The target was a Fido domain-containing protein.

Target sequence: MSTIAEAEKAVEFNVFYAKRNVVDSIWKEAIVEGVNITYPQAKVIVEHNQTVEGLTVTGTITVYNLKLAWNYLFEHLNSLVDFEFVAKINSILGASLVHNAGCIRNIPVGISGTAWQPEMPDFDTAKATIEKIANMEPGRERALKMFGYLCRSQLFSDGNKRTAQLVANKMLIADGRGILAIPPECKHDFGEKLKRFYETADDSELQKFLN

Starting minibinder sequence: MKRGPIVDYGEVFFLMSKLISGTITPEERRRLREILGSNPAFQNPSLIREIIAMVRADLRARRRQ

The two are predicted to dock like this:
């Protein structure tokens, strides 16, 4: 009983600070996406729903959609991570930016900086794989496996990396096992490790970096 | 020192609770020092004070049980 009570407290504290520090998460996620934004600018958009000078319309919408996706995440911490949850996150992230946001892609895509091409997604395979990973033991391993899968499978036309970060964070936060945020100074190293993971299907370097 | 992207506020609360209640082991004290030293978020004194306040409130609630 005390170990269960301790685990519940860990979740409670992790959720509390995830909400308190959400601007930091959104800011770092925007930086990873190449949005040229400072922390104070992100704070203005997230906390006050205001535009900021010096940021593109696309950059502003990207940050605002990250806010909405994090709100959805917090509202659904007790929900199962399934294909519908993943697709909803992608839909929110791509609102007003991508006309087929939240829909499994039906055209080939490429990834900048590599000749590797992801396979065309299959709905039944994606649904089954997400379910399998979500049913692993609670903890960092299943969250990071989900992150890798959503990044590499490229289920959507756009926003796959942001979707992977949000869904992995949902799993981490709900399990009381941390909050994932890529430091801005690690953006290049993260991108290179992700590219090698794409090319080789070997997630060991990526897992070591993230964990 | 490891500076991974994941920050585990739950682990920090448990270790701080043990520190404040005097039940922390030497190994746990080293772990807490490593976490606090390796993540820039914990260089914010306001955050540290808030964590301490929440731990103390939790410890007071546990004494009533």
């Amino acid at each position: 009983m005390s170990t269960i009570a301790e685990a519940e407290k860990a979740v409670e504290f992790n959720v509390f600070y995830a909400k308190r520090n959400v601007v930091d998460s959104i800011w770092k996620e925007a930086i990873v996406e190449g949005v040229n934004i400072t922390y104070p600018q992100a704070k203005v958009i997230v906390e006050h729903n205001q535009t900021v000078e010096g940021l593109t319309v696309t950059g502003t919408i990207t940050v605002y959609n990250l806010k909405l996706a994090w709100n959805y995440l917090f509202e659904h911490l007790n929900s199962l991570v399934d294909f519908e949850f993943v697709a909803k996150i992608n839909s929110i992230l791509g609102a007003s930016l991508v006309h087929n946001a939240g829909c499994i892609r039906n055209i080939p895509v490429g990834i900048s900086g590599t000749a590797w091409q992801p396979e065309m997604p299959d709905f039944d395979t994606a649904k089954a794989t997400i379910e399998k990973i979500a049913n692993m033991e609670p903890g960092r391993e299943r969250a990071l496996k989900m992150f890798g899968y959503l990044c590499r499978s490229q289920l959507f036309s756009d926003g796959n990396k942001r979707t992977a970060q949000l869904v992995a964070n949902k799993m981490l936060i709900a399990d009381g096992r941390g909050i994932l945020a890529i430091p801005p100074e690690c953006k290049h190293d993260f991108g290179e490790k992700l590219k090698r993971f794409y090319e080789t299907a070997d997630d060991s370097e990526l897992q070591k970096f993230l964990n | 020192m490891k500076r991974g992207p994941i920050v585990d506020y739950g682990e920090v609360f448990f270790l701080m609770s043990k520190l404040i209640s005097g039940t922390i082991t030497p190994e746990e004290r080293r772990r807490l020092r490593e976490i606090l030293g390796s993540n820039p978020a914990f260089q914010n004194p306001s955050l540290i004070r808030e964590i301490i306040a929440m731990v103390r409130a939790d410890l007071r609630a546990r004494r009533r049980q």

All structures and outcomes described here are predictions from a structural model, and none was verified by experiment.

## Candidate 1: Phe13Val

Phe13Val, in the binder's first helix, was predicted to diminish binding relative to the starting design, which remained the baseline. The binder's phenylalanine had rested against the target's own Phe13, whereas the valine variant could not be placed reliably on the target. A short, branched side chain probably could not replace this aromatic contact.

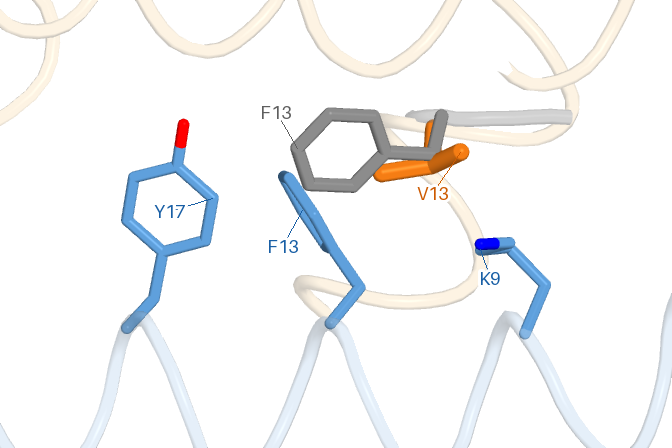
Phe13Val near target Lys9, Phe13 and Tyr17, with the old side chain in gray, the new one in orange and target residues in blue. These views use one predicted model apiece and draw its polar contacts as dashes; some don't hold up in repeat predictions, and the text doesn't count them.

## Candidate 2: Tyr9Trp

Tyr9Trp, also in the first helix, underperformed in silico. Tyrosine had lain against target Tyr17 and Ile179, but with tryptophan the arrangement of the complex became uncertain. The larger indole ring may have fitted poorly between these residues.

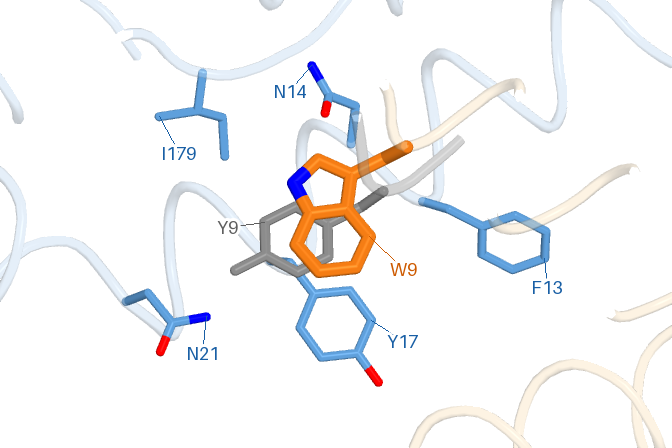
Tyr9Trp, superimposed on the baseline pose, with target Phe13, Asn14, Tyr17, Asn21 and Ile179.

## Candidate 3: Pro5Leu

Pro5Leu, in the binder's N-terminal loop, was predicted to stabilize the complex greatly and became the new baseline. Leucine gave up proline's contact with target Leu180 but kept those with Ile182, Pro183, Phe209 and Leu210, as well as the main-chain hydrogen bond to Ala181. It also formed a main-chain hydrogen bond to target Leu210. Unlike proline, leucine has an amide hydrogen to donate, which may have improved backbone pairing while its side chain still suited this hydrophobic patch.

Elsewhere, binder Asp8 and Glu50 gained hydrogen bonds to target Asn14 and Tyr17, respectively. Binder Phe14 reached target Lys9, while binder Met54 lost touch with target Phe16.

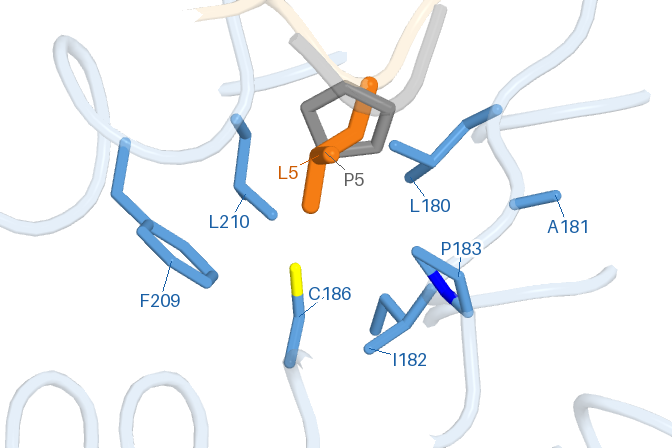
Pro5Leu among target Leu180, Ala181, Ile182, Pro183, Phe209 and Leu210.

## Candidate 4: Ile6Leu

With Ile6Leu, at the next loop position, the design was expected to be a much weaker binder than the Pro5Leu baseline. Isoleucine had nestled among target Arg140, Leu144, Leu172, Gly178 and Leu180, and no dependable binding mode emerged with leucine. Because the two side chains are equal in size and similarly hydrophobic, the pocket appeared to select for isoleucine's β-branched shape.

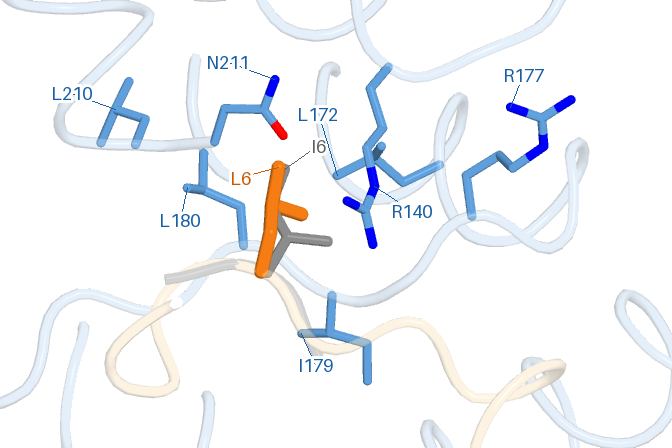
Ile6Leu with nearby target residues, including Arg140, Leu172, Leu180 and Leu210.

## Candidate 5: Met54Phe

Met54Phe, in the binder's third helix, was predicted to destabilize the complex substantially. Methionine had touched target Phe13 and Tyr17, whereas phenylalanine met Glu12, Phe13 and Phe16. Although neighboring contacts were added, binder Asp8 lost its interactions with target Asn14 and Arg177, and binder Arg3 lost a salt bridge to target Glu185. The rigid ring may have shifted the binder at the expense of its loop.

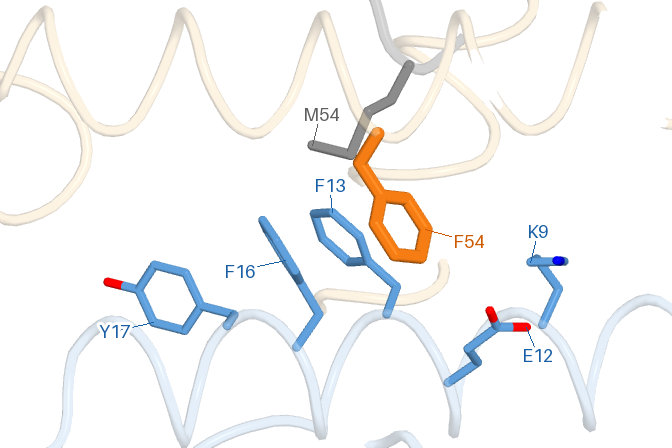
Met54Phe facing target Lys9, Glu12, Phe13, Phe16 and Tyr17.

## Candidate 6: Tyr9Met

The Tyr9Met candidate was expected to be a weaker binder. Methionine preserved the contact with target Tyr17 and the backbone hydrogen bond to Asn14, and it newly touched target Phe13. However, it lacked both the contact with target Ile179 and the hydrogen bond to Asn21 that tyrosine made in the baseline. Hydrophobic bulk alone seemed insufficient at this partly polar site.

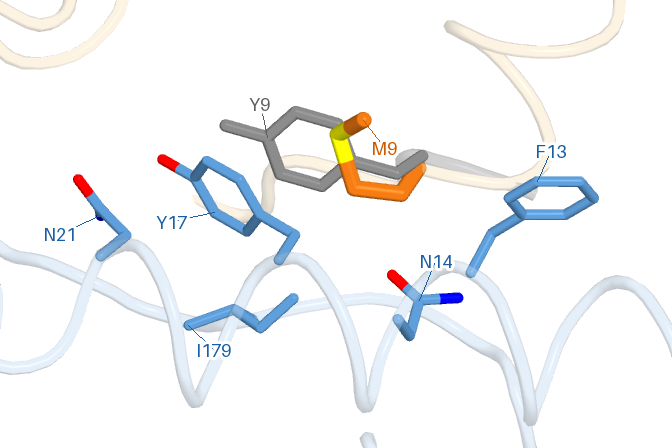
Tyr9Met beside target Phe13, Asn14, Tyr17, Asn21 and Ile179.

## Candidate 7: Asp58Tyr

Asp58Tyr, in the third helix, was predicted to diminish binding. Aspartate had formed a salt bridge with target Lys9, while tyrosine simply leaned against that lysine. Binder Met54 regained contact with target Phe16, but this apparently did not compensate for the missing charge pair.

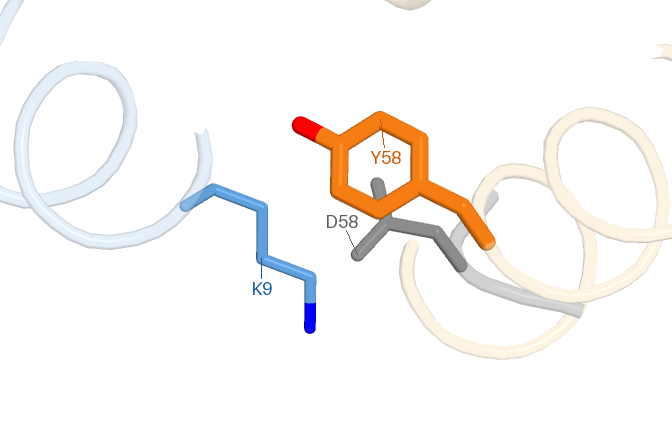
Asp58Tyr next to target Lys9.

## Candidate 8: Asp58Leu

Asp58Leu underperformed markedly in silico. The salt bridge to target Lys9 disappeared, and leucine found no lasting partner on the target. Binder Asp8 gained a salt bridge to target Arg140, but it and binder Tyr9 lost their hydrogen bonds to target Asn14. Removing the charge in the third helix thus seemed to disturb distant parts of the interface.

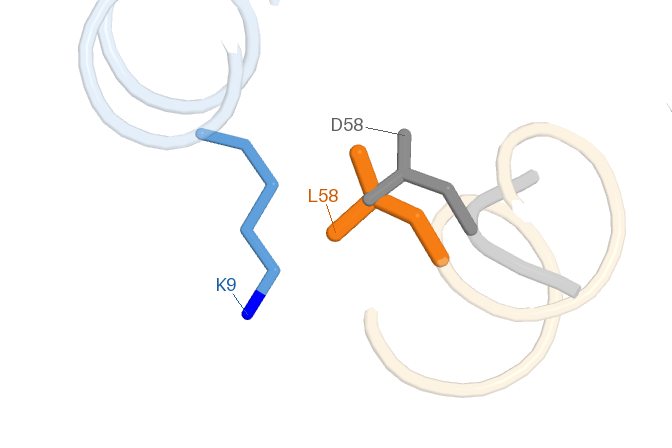
Asp58Leu shown with target Lys9.

## Candidate 9: Asp58Met

Asp58Met was predicted to destabilize the complex severely. Methionine reached target Lys9 but could not pair with its charge, and binder Asp8 and Tyr9 again lost their hydrogen bonds to target Asn14. New salt bridges joined binder Asp8 to target Arg140 and binder Arg62 to target Glu6, without rescuing the design. Together, the substitutions at position 58 suggested that a negative charge mattered more than mere contact with the lysine.

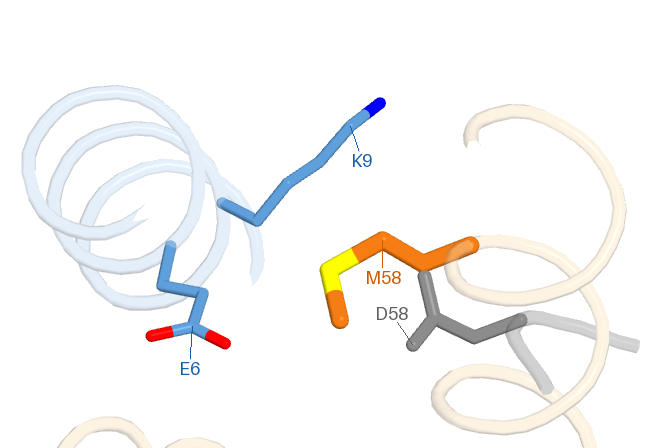
Asp58Met near target Glu6 and Lys9.

## Candidate 10: Phe14Leu

Phe14Leu, in the first helix, was predicted to boost binding and was carried forward with Pro5Leu as the baseline. Phenylalanine had covered target Glu6, Lys9 and Ala10, whereas leucine touched only Glu6. Meanwhile, the backbone of binder Gly10 gained a hydrogen bond to target Asn14, and binder Arg62 met target Met1. The smaller side chain may have let the helix settle more favorably, even though its own footprint shrank.

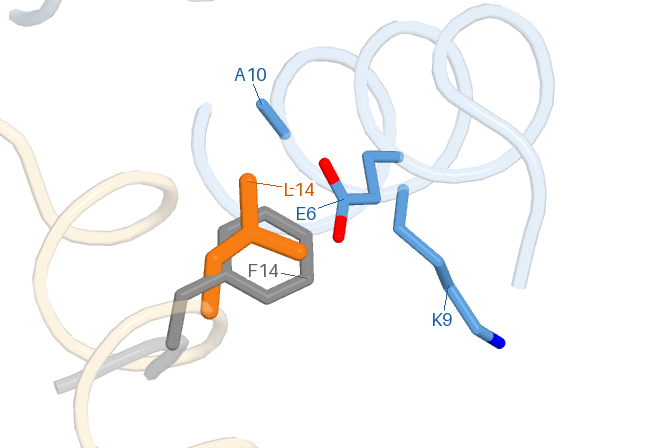
Phe14Leu opposite target Glu6, Lys9 and Ala10.

## Candidate 11: Met54Phe

Met54Phe, now made on the Pro5Leu/Phe14Leu baseline, was again expected to give a much weaker binder. Both side chains contacted target Phe13 and Phe16, so the local contacts did not explain the result. Despite some gains elsewhere, binder Asp8 and Tyr9 lost their hydrogen bonds to target Asn14, consistent with an indirect cost of accommodating the ring.

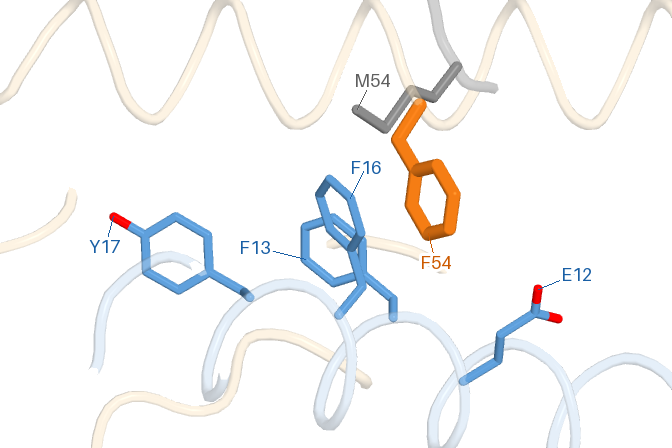
Met54Phe alongside target Glu12, Phe13, Phe16 and Tyr17.

## Candidate 12: Leu47Tyr

Leu47Tyr, in the third helix, was predicted to diminish binding sharply. Leucine's nonpolar contact with target Tyr17 was exchanged for a hydrogen bond to target Asn21. Binder Asp8 also lost its hydrogen bond to target Asn14, and binder Arg62 parted from target Met1. The new polar interaction was probably worth less than the packing and hydrogen bonding it displaced.

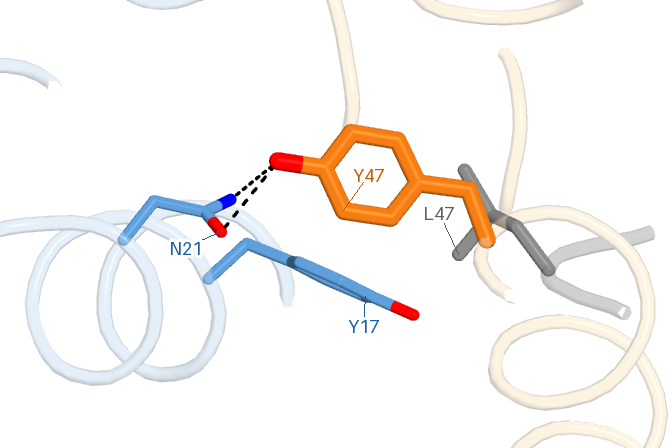
Leu47Tyr with target Tyr17 and Asn21.

## Candidate 13: Asp8Asn

Asp8Asn, in the loop just before the first helix, performed about as well as the baseline in silico and was not adopted. Asparagine maintained the hydrogen bond to target Asn14 and the contacts with Arg177 and Gly178, and it added a hydrogen bond to the backbone of target Gly176. The position appeared to need no negative charge, provided that hydrogen bonding was preserved.

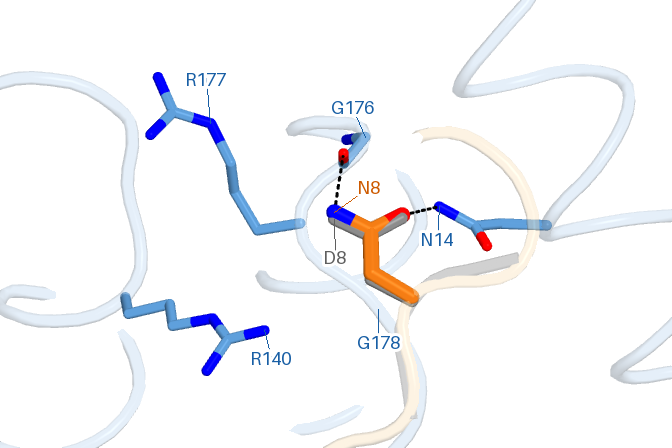
Asp8Asn among target Asn14, Arg140, Gly176, Arg177 and Gly178.

## Candidate 14: Tyr9His

Tyr9His underperformed by a wide margin in silico. Histidine still lay against target Tyr17 and Ile179 and also touched target Phe13, but the hydrogen bond to target Asn21 was gone. So were those linking binder positions 8, 9 and 10 to target Asn14. The shorter ring probably could not match the reach of tyrosine's hydroxyl, unsettling the surrounding polar network.

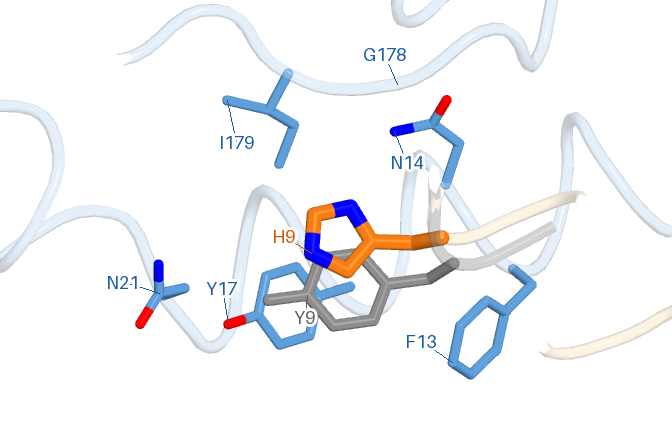
Tyr9His surrounded by target Phe13, Asn14, Tyr17, Asn21, Gly178 and Ile179.

## Candidate 15: Ile6Gln

Ile6Gln was predicted to destabilize the complex greatly. Isoleucine had occupied the pocket lined by target Leu144, Leu172 and Leu180, whereas the glutamine variant had no well-defined position on the target. Burying a polar amide among these leucines was likely unfavorable, and glutamine, like leucine, lacks a β-branch.

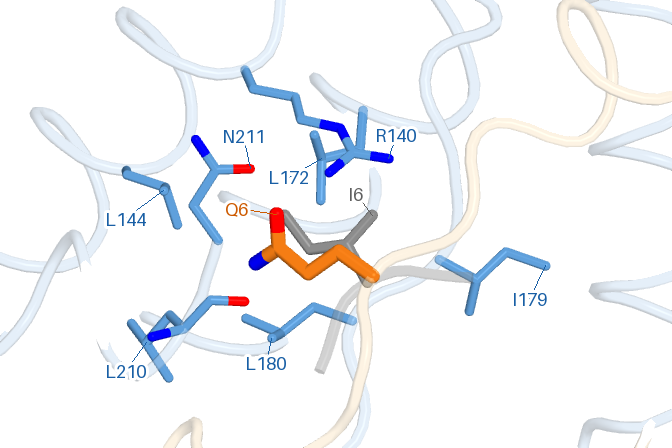
Ile6Gln, overlaid on the baseline pose, with target residues including Arg140, Leu144, Leu172 and Leu180.

## Candidate 16: Leu14Ala

With Leu14Ala, the design was expected to be a far weaker binder. Leucine had reached target Glu6, but alanine made no persistent contact, and the backbone hydrogen bond from binder Gly10 to target Asn14 was lost. Taken with Phe14Leu, this suggested a preference for intermediate size, less bulky than phenylalanine yet long enough to meet the target.

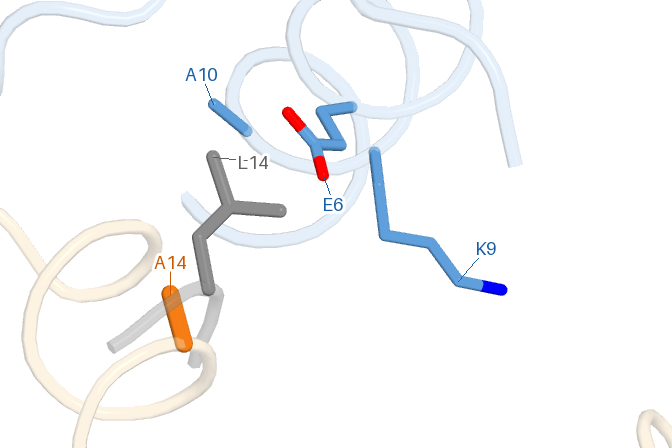
Leu14Ala across from target Glu6, Lys9 and Ala10.

## Final design and target preferences

The best design overall was Pro5Leu/Phe14Leu, which had a confidently modelled interface and was expected to be a much stronger binder than the starting design.

Final sequence: MKRGLIVDYGEVFLLMSKLISGTITPEERRRLREILGSNPAFQNPSLIREIIAMVRADLRARRRQ

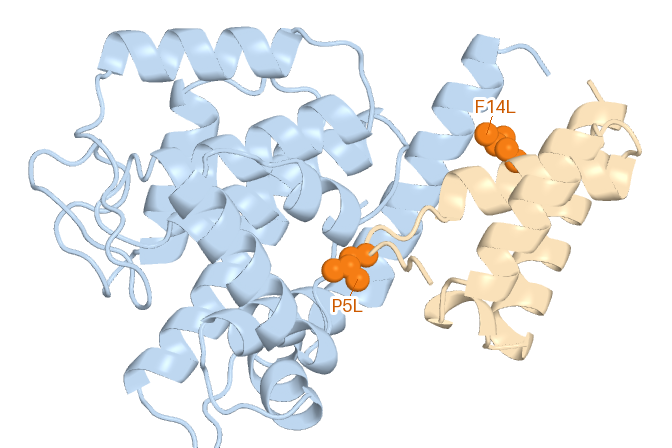
The final complex, with the target in pale blue, the binder in pale orange and the side chains changed by Pro5Leu/Phe14Leu as orange spheres.

The predictions favored a binder loop whose backbone paired with target Ile179, Ala181 and Leu210 through positions 5 and 7. Leucine was preferred over proline at position 5, and isoleucine over leucine or glutamine in the hydrophobic pocket at position 6. They also favored hydrogen bonds from binder positions 8 to 10 to target Asn14, with aspartate or asparagine at position 8. Tyrosine served best at position 9, where it combined ring packing with a hydrogen bond to target Asn21.

Along the binder's helices, the preferred side chains were aromatic Phe13 and flexible Met54 against target Phe13, and medium-sized Leu14 and Leu47 against target Glu6 and Tyr17, respectively. Acidic Asp58 was favored opposite target Lys9. Binder Glu50 similarly paired with target Arg20, although it was never varied.

The predictions disfavored larger aromatic side chains at binder positions 9, 47 and 54, small ones at 13 and 14, and neutral ones at 58. Changes that broke hydrogen bonds to target Asn14 consistently underperformed in silico, even when they created new contacts elsewhere.